Recognition of YoeB by a Designed Minibinder

The target, the putative mRNA interferase YoeB, presented a chemically mixed site in which a β-strand lay beside helices bearing aromatic and charged side chains. A partner for such a surface has to satisfy backbone hydrogen bonds, cover nonpolar groups and accommodate charges at once. Here an 88-residue minibinder was varied, each design being made from the current lead and compared with it. All structures and binding outcomes were computational estimates, and none was measured.

Target sequence: MSQKTKLQNKKAATENAQVSFTTIGWEDFEHWRASDTKIHAEICRLIGECMRTPFEGLGKPEPLKGDLSGYWSRRITKEHRFVYYFSAGMLTVIACRYHY

Starting binder sequence: MKLKSKRVSEEEFKKAVKDNPDALVIMLLQKNGDYYAVLVDKNGVPLYAAYISAGNELYFVKLFAKEKIENEELFAQVIDILEKIRAQ

Co-folded model of the target and the binder:
Amino acid sequence: MSQKTKLQNKKAATENAQVSFTTIGWEDFEHWRASDTKIHAEICRLIGECMRTPFEGLGKPEPLKGDLSGYWSRRITKEHRFVYYFSAGMLTVIACRYHY
Amino acid sequence: MKLKSKRVSEEEFKKAVKDNPDALVIMLLQKNGDYYAVLVDKNGVPLYAAYISAGNELYFVKLFAKEKIENEELFAQVIDILEKIRAQ
Repeated sequence: MSQKTKLQNKKAATENAQVSFTTIGWEDFEHWRASDTKIHAEICRLIGECMRTPFEGLGKPEPLKGDLSGYWSRRITKEHRFVYYFSAGMLTVIACRYHY
Repeated sequence: MKLKSKRVSEEEFKKAVKDNPDALVIMLLQKNGDYYAVLVDKNGVPLYAAYISAGNELYFVKLFAKEKIENEELFAQVIDILEKIRAQ
């Protein structure tokens, strides 16, 4: 059990794609974890989807333009968007509350 | 990675995030469903780590700067991520 867990942790650390958050993105994520488990779960689904297929799939992903060029958006709800950047195997969550 | 596990207030972690607006939170996902969230400042220095267990409980821990991360590959990945973000 503990030997298997230790091996699994090492394997997960080297195999899983990396996820980072801006401080705004993290505050939004923690807001949802504390206030609305359905929205939090949807964001977790979008994170997983982004790691699997960063520019297609759930939430109708679309590229942003202008000063936000290089960033992407997926729908969480009618009111909320998941704004992210993906490059070189790393997902960065920019914001995940409100419609930017 | 040798994190000194100490449960700290959610308020202390929120203050650290607020005090470091240019920082990143890096999620180091574990296979068992747990993960570390590491607050890394604008200079690439890890300040705090939070550990989330499979029961959705968040344990905030303070990362001691003298403690070397046991898995140096993981630490190098955190720094590399920050450098890529800053290059944008």

In the starting model, the binder's second strand paired with the target's strand, Val25 hydrogen bonding to target Phe21 and Met27 to target Val19 through their backbones. Binder Phe13, Val25 and Ala37 lay against target Trp26.

1. Predicted affinity for the M27Y, K31R design rose sharply. On the second strand, Tyr27 kept methionine's backbone pairing and its contacts with target Val19 and Phe21, and also reached target Phe29. In a loop, Arg31 gave up lysine's contact with target Ala12. The binder repositioned, bringing its Val17 against target Trp26 and its Tyr35 into a hydrogen bond with target Glu30. The new fit may have mattered more than either side chain. Both mutations were carried forward.

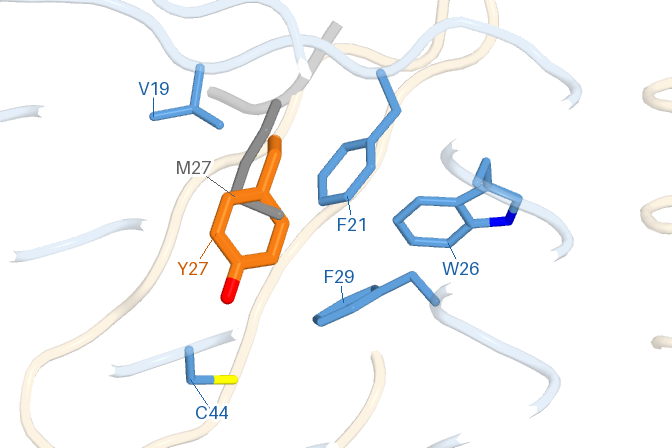
M27Y is shown near target Val19, Phe21 and Phe29, with the old side chain gray, the new one orange and target residues blue. These views use one predicted model apiece and draw its polar contacts as dashes; the text goes by what most predictions agree on, which may be fewer bonds.

2. There was reason to expect that K18R with V25S made binding much weaker. Lys18, in the first helix, had formed a salt bridge with target Glu27, and Val25 had rested on target Trp26. No reliable complex emerged. Since arginine retains the positive charge, the small, polar serine was the likelier cause, although the mutations were not separated.

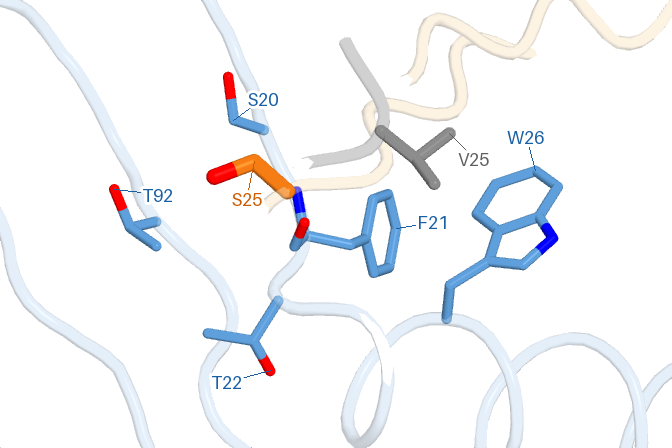
V25S is overlaid on the earlier design's pose, near target Phe21 and Trp26.

3. Binding was evaluated for F13M with Y27K, which hurt it severely in the prediction. Phe13, in the first helix, had grazed target Trp26, while Tyr27 had lain among target Val19, Phe21 and Phe29. The variant could not be placed with confidence. Burying lysine's charge in that nonpolar patch would plausibly be costly, though Met13 may have contributed.

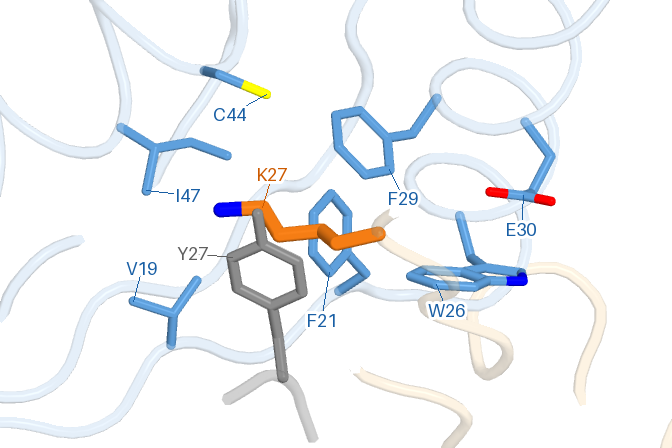
Y27K is superimposed on the earlier design's pose, beside target Val19, Phe21 and Phe29.

4. In the V25I, Y35Q design, modelled binding was greatly diminished. Ile25 preserved the backbone pairing and the contact with target Trp26, adding target Thr23. On the third strand, Tyr35 had covered target Trp26 and Phe29 and hydrogen bonded to Glu30, whereas Gln35 merely brushed target Arg33. Losing the ring and its hydroxyl seemed the better explanation, without excluding an effect of isoleucine's bulk.

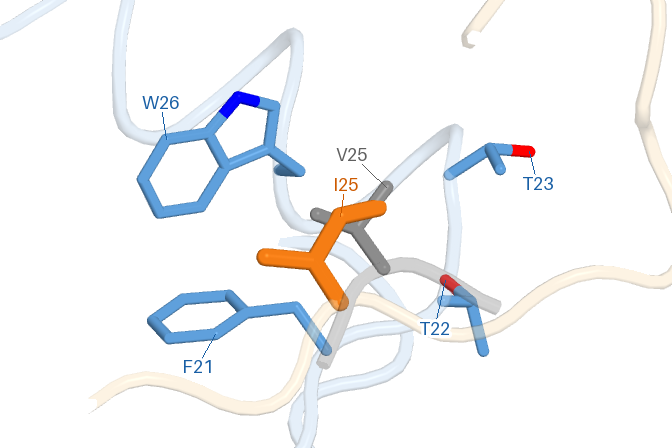
V25I appears with target Phe21, Thr23 and Trp26.

5. With L58E, predicted binding deteriorated markedly relative to the current lead. Leu58, on the fifth strand, had lightly touched target Arg33. Glutamate might have paired with that arginine, yet no dependable binding mode was found. So light a contact hardly explained the loss, and the leucine may also have supported the binder's fold.

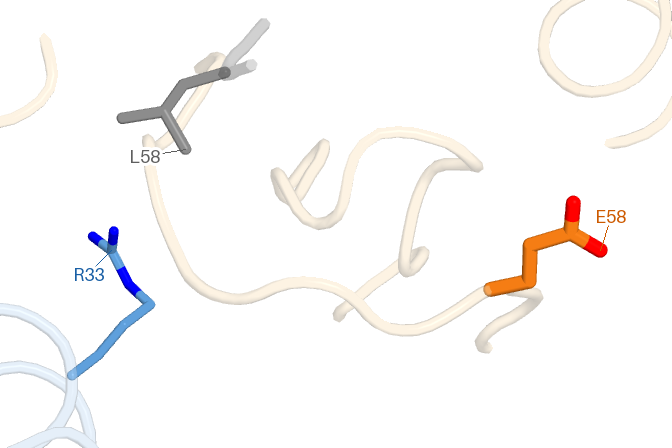
L58E is laid onto the earlier design's pose, next to target Arg33.

6. Put simply, E70D was predicted to make the binder hold the target more tightly. This loop residue kept its charge and became shorter by a methylene group. Neither form made lasting contact with the target, so the contacts left the gain unexplained. The design became the current lead.

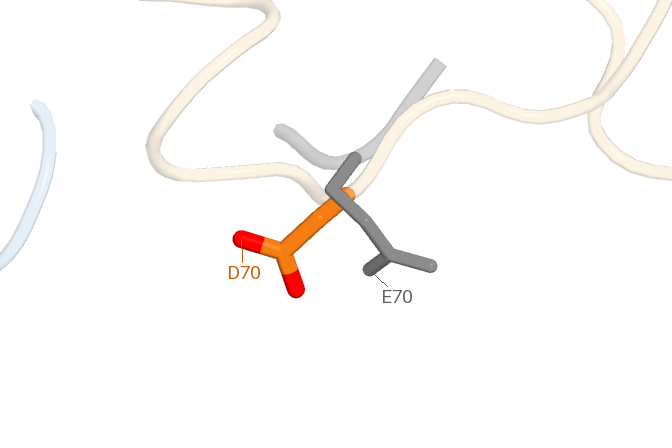
E70D is shown with no target residue close enough to be drawn.

7. Computed affinity for the A23K, R86Y design fell steeply. Ala23, in the loop before the second strand, had skimmed target Phe21, Thr22 and Thr23, while Arg86, in the second helix, had no regular partner on the target. The model gave no trustworthy complex. A long, charged lysine may have crowded the approach to the target strand, but it was not tested alone.

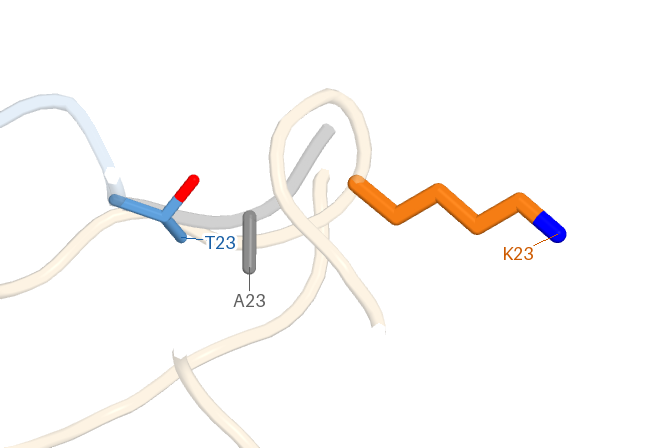
A23K is placed on the earlier design's pose, by target Thr23.

8. F13L with L28K was expected to weaken binding greatly. Phe13 had lain against target Trp26, and Leu28, on the second strand, against target Ala12, Ala13 and Asn16. Neither replacement stayed in touch with the target, and the binder moved. The loss of nonpolar contact in two places offered a plausible cause.

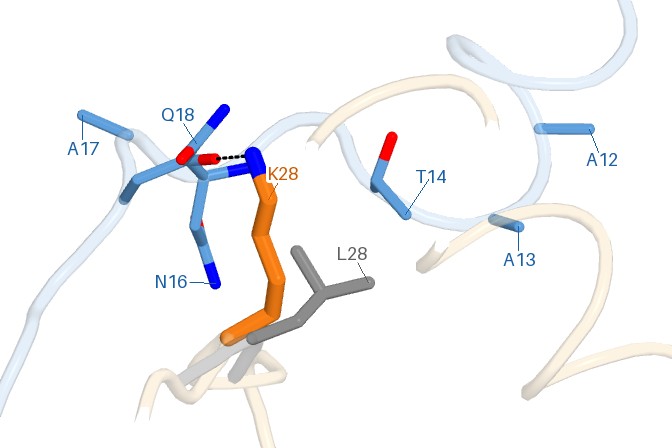
L28K is drawn with target Ala12, Ala13 and Asn16.

9. Binding was evaluated again for L58E, now alongside Asp70, and the mutation again did heavy predicted harm. Leu58 had rested against target Arg33 in the current lead, while the variant had no credible docked structure. The repetition suggested that an opposite charge could not replace leucine's hydrocarbon surface here.

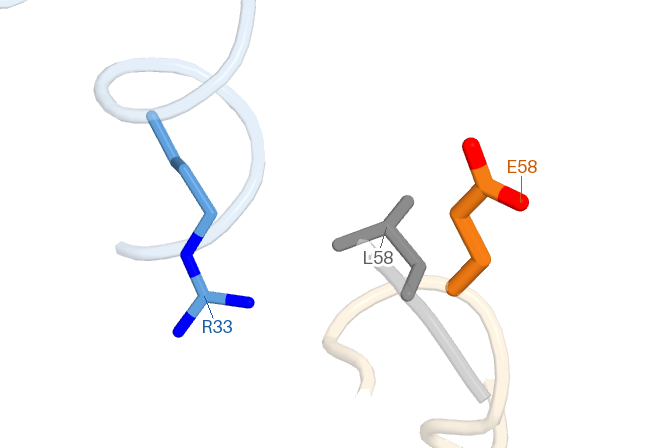
L58E is seen near target Arg33.

10. In the Y27M, F64S design, predicted binding was enhanced. The restored Met27 kept the backbone bond to target Val19 and lay against target Phe21 and Phe29, though it lost tyrosine's side-chain contact with Val19. Loop position 64 engaged the target in neither form. Binder Tyr35 gained contact with target His40 and binder Phe75 with target Gln18, while binder Ile52 left target Trp26. Neither mutation could be credited alone, but position 27 evidently did not require a ring. This design became the current lead.

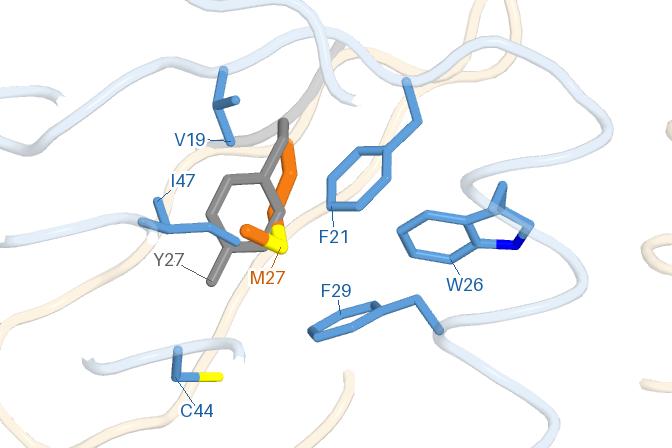
Y27M is shown among target Val19, Phe21 and Phe29.

11. With Q30N, modelled binding persisted essentially unchanged. On the second strand, the shorter amide turned a glancing contact with target Asn16 into a hydrogen bond. Such a bond may only repay the cost of displacing water. The mutation was not kept.

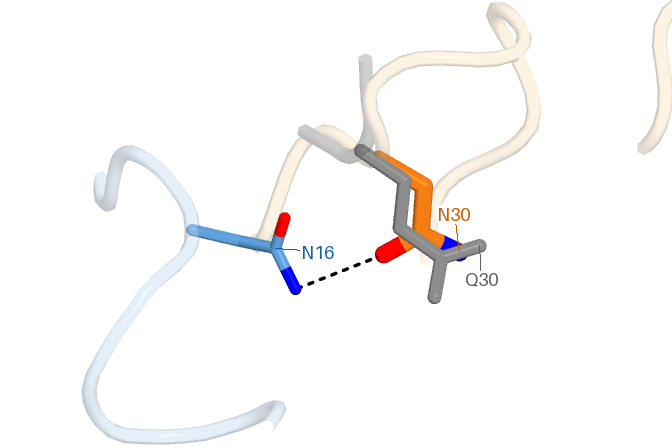
Q30N appears beside target Asn16.

12. In short, L28F left the binder predicted to hold about as tightly as before. Leucine's contact with target Asn16 gave way to faint ones with target Ala17 and Gln18. Binder Ile52 regained target Trp26 as binder Tyr35 lost its packing against target His40. The larger ring apparently offered no net benefit, and Leu28 stayed.

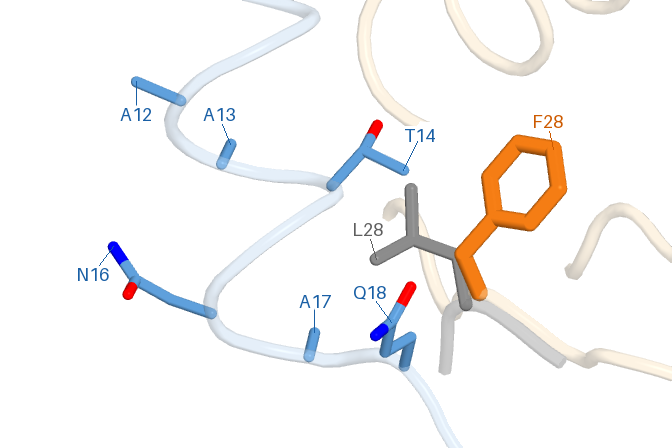
L28F is drawn near target Asn16, Ala17 and Gln18.

13. Predicted affinity for the E10V, A23H design dropped sharply. Glu10, in the first helix, had formed a salt bridge with target Arg33 despite lying near the like charge of target Glu30; valine reached neither. His23 made the same marginal contacts as alanine. Binder Lys18, Pro21 and Tyr35 also lost polar bonds to target Glu27, Thr23 and His40, respectively. This wider loss probably mattered, whichever mutation caused it.

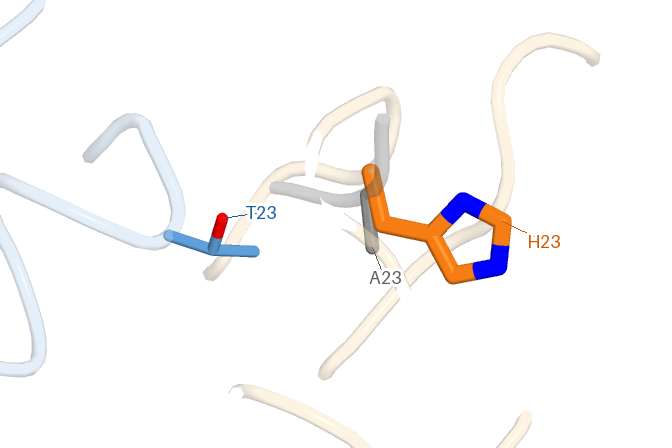
A23H is shown next to target Thr23.

14. There was reason to expect weaker binding from V25P. Proline retained a backbone bond to target Phe21 and touched both Phe21 and Trp26. However, binder Val17 lost target Thr23 and Glu27, and the Lys18 salt bridge disappeared, despite new contacts along the second strand. Proline's constrained backbone and lack of an amide hydrogen may have altered how the binder was seated.

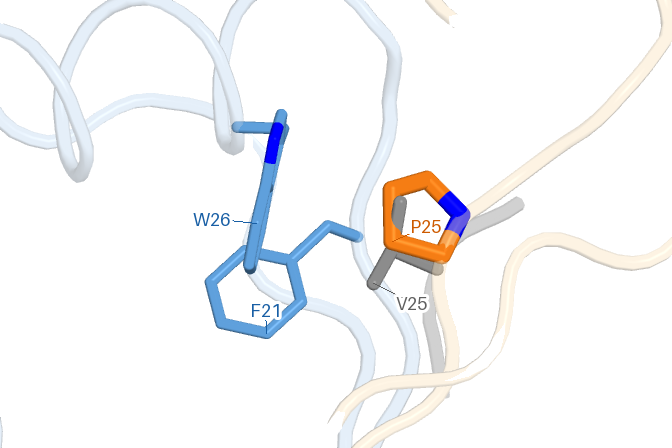
V25P is seen with target Phe21 and Trp26.

15. Binding was evaluated for K6E with D80E, which neither helped nor hurt appreciably in the prediction. Position 6, on the first strand, remained clear of the target despite the charge reversal. In the second helix, Glu80 touched target Met1 as aspartate had, consistent with a tolerant periphery. Neither mutation was adopted.

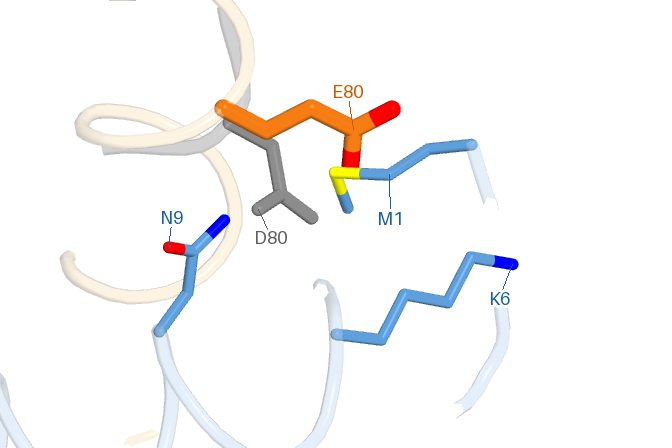
D80E is drawn with target Met1, Lys6 and Asn9.

16. In the I26V, D80E design, computed binding was preserved. Like isoleucine, Val26 only grazed target Gln18, Val19 and Ser20, and Glu80 again met target Met1. Both β-branched residues suit a strand, which may explain the indifference at position 26. The current lead stood.

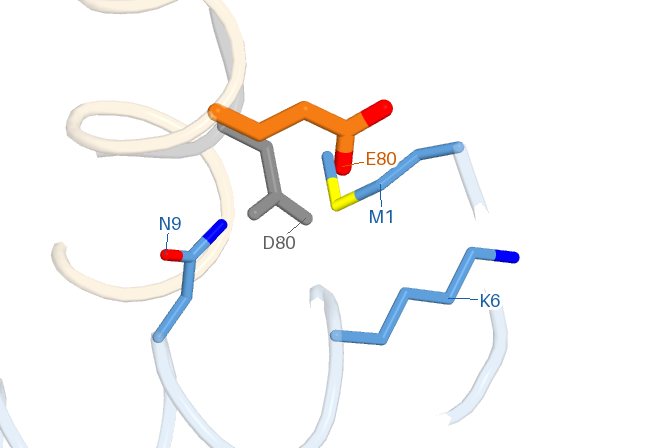
D80E again appears near target Met1, Lys6 and Asn9.

17. With L28V and R31V, predicted binding remained about level with the current lead. Val28 kept the contact with target Asn16 and added target Gln18, which binder Phe75 lost. Val31 gave up arginine's slight touch on target Asn16. Position 28 thus seemed to accept nonpolar side chains of several sizes, and Arg31 appeared dispensable by this stage. Neither mutation was retained.

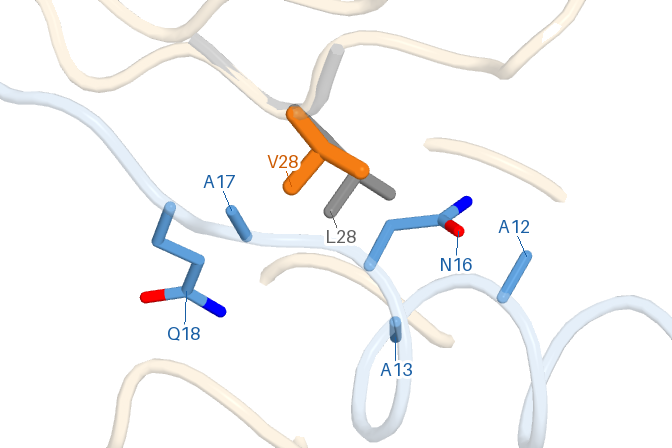
L28V is shown by target Asn16 and Gln18.

18. Put simply, V25R with I79R was predicted to loosen the binder's hold greatly. Arg25 kept the backbone pairing and touched target Thr23 and Trp26, but Arg79, in the second helix, lost isoleucine's contacts with target Asn9 and Ala13. The binder shifted, its Val17 leaving target Thr23 and Glu27 and its Lys18 losing the salt bridge. Either bulky, charged replacement could have been responsible.

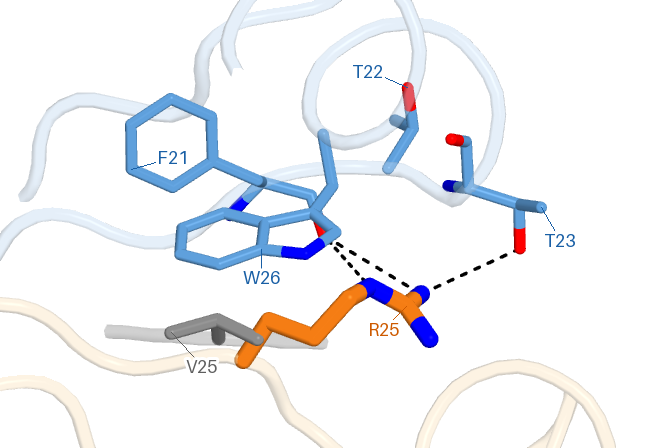
V25R is drawn among target Phe21, Thr23 and Trp26.

The best design overall was the tenth, with a confidently modelled interface and predicted binding far better than at the start.

Final binder sequence: MKLKSKRVSEEEFKKAVKDNPDALVIMLLQRNGDYYAVLVDKNGVPLYAAYISAGNELYFVKLSAKEKIDNEELFAQVIDILEKIRAQ

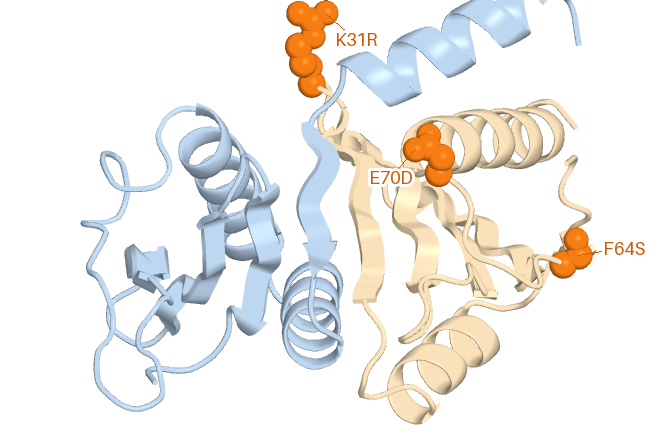
The whole final complex is shown with the target pale blue, the binder pale orange and side chains that differ from the start as orange spheres.

Its net mutations were K31R, F64S and E70D. None formed a substantial contact, so their benefit was presumably indirect.

The predictions favored a binder that paired its backbone at Val25, Met27 and Leu29 with target Phe21, Val19 and Ala17, and covered the adjacent aromatic patch. That meant valine at 25 and phenylalanine at 13 against target Trp26, methionine or tyrosine at 27 against target Phe21 and Phe29, and tyrosine at 35 to combine ring contact with hydrogen bonds to target Glu30 and His40. Around this core they favored leucine at 58, nonpolar residues at 28 and 79, a small residue at 23, and salt bridges from binder Glu10 and Lys18 to target Arg33 and Glu27. They disfavored proline at 25, glutamate at 58 and, on the less certain evidence of paired mutations, charged or polar replacements at the other nonpolar contacts.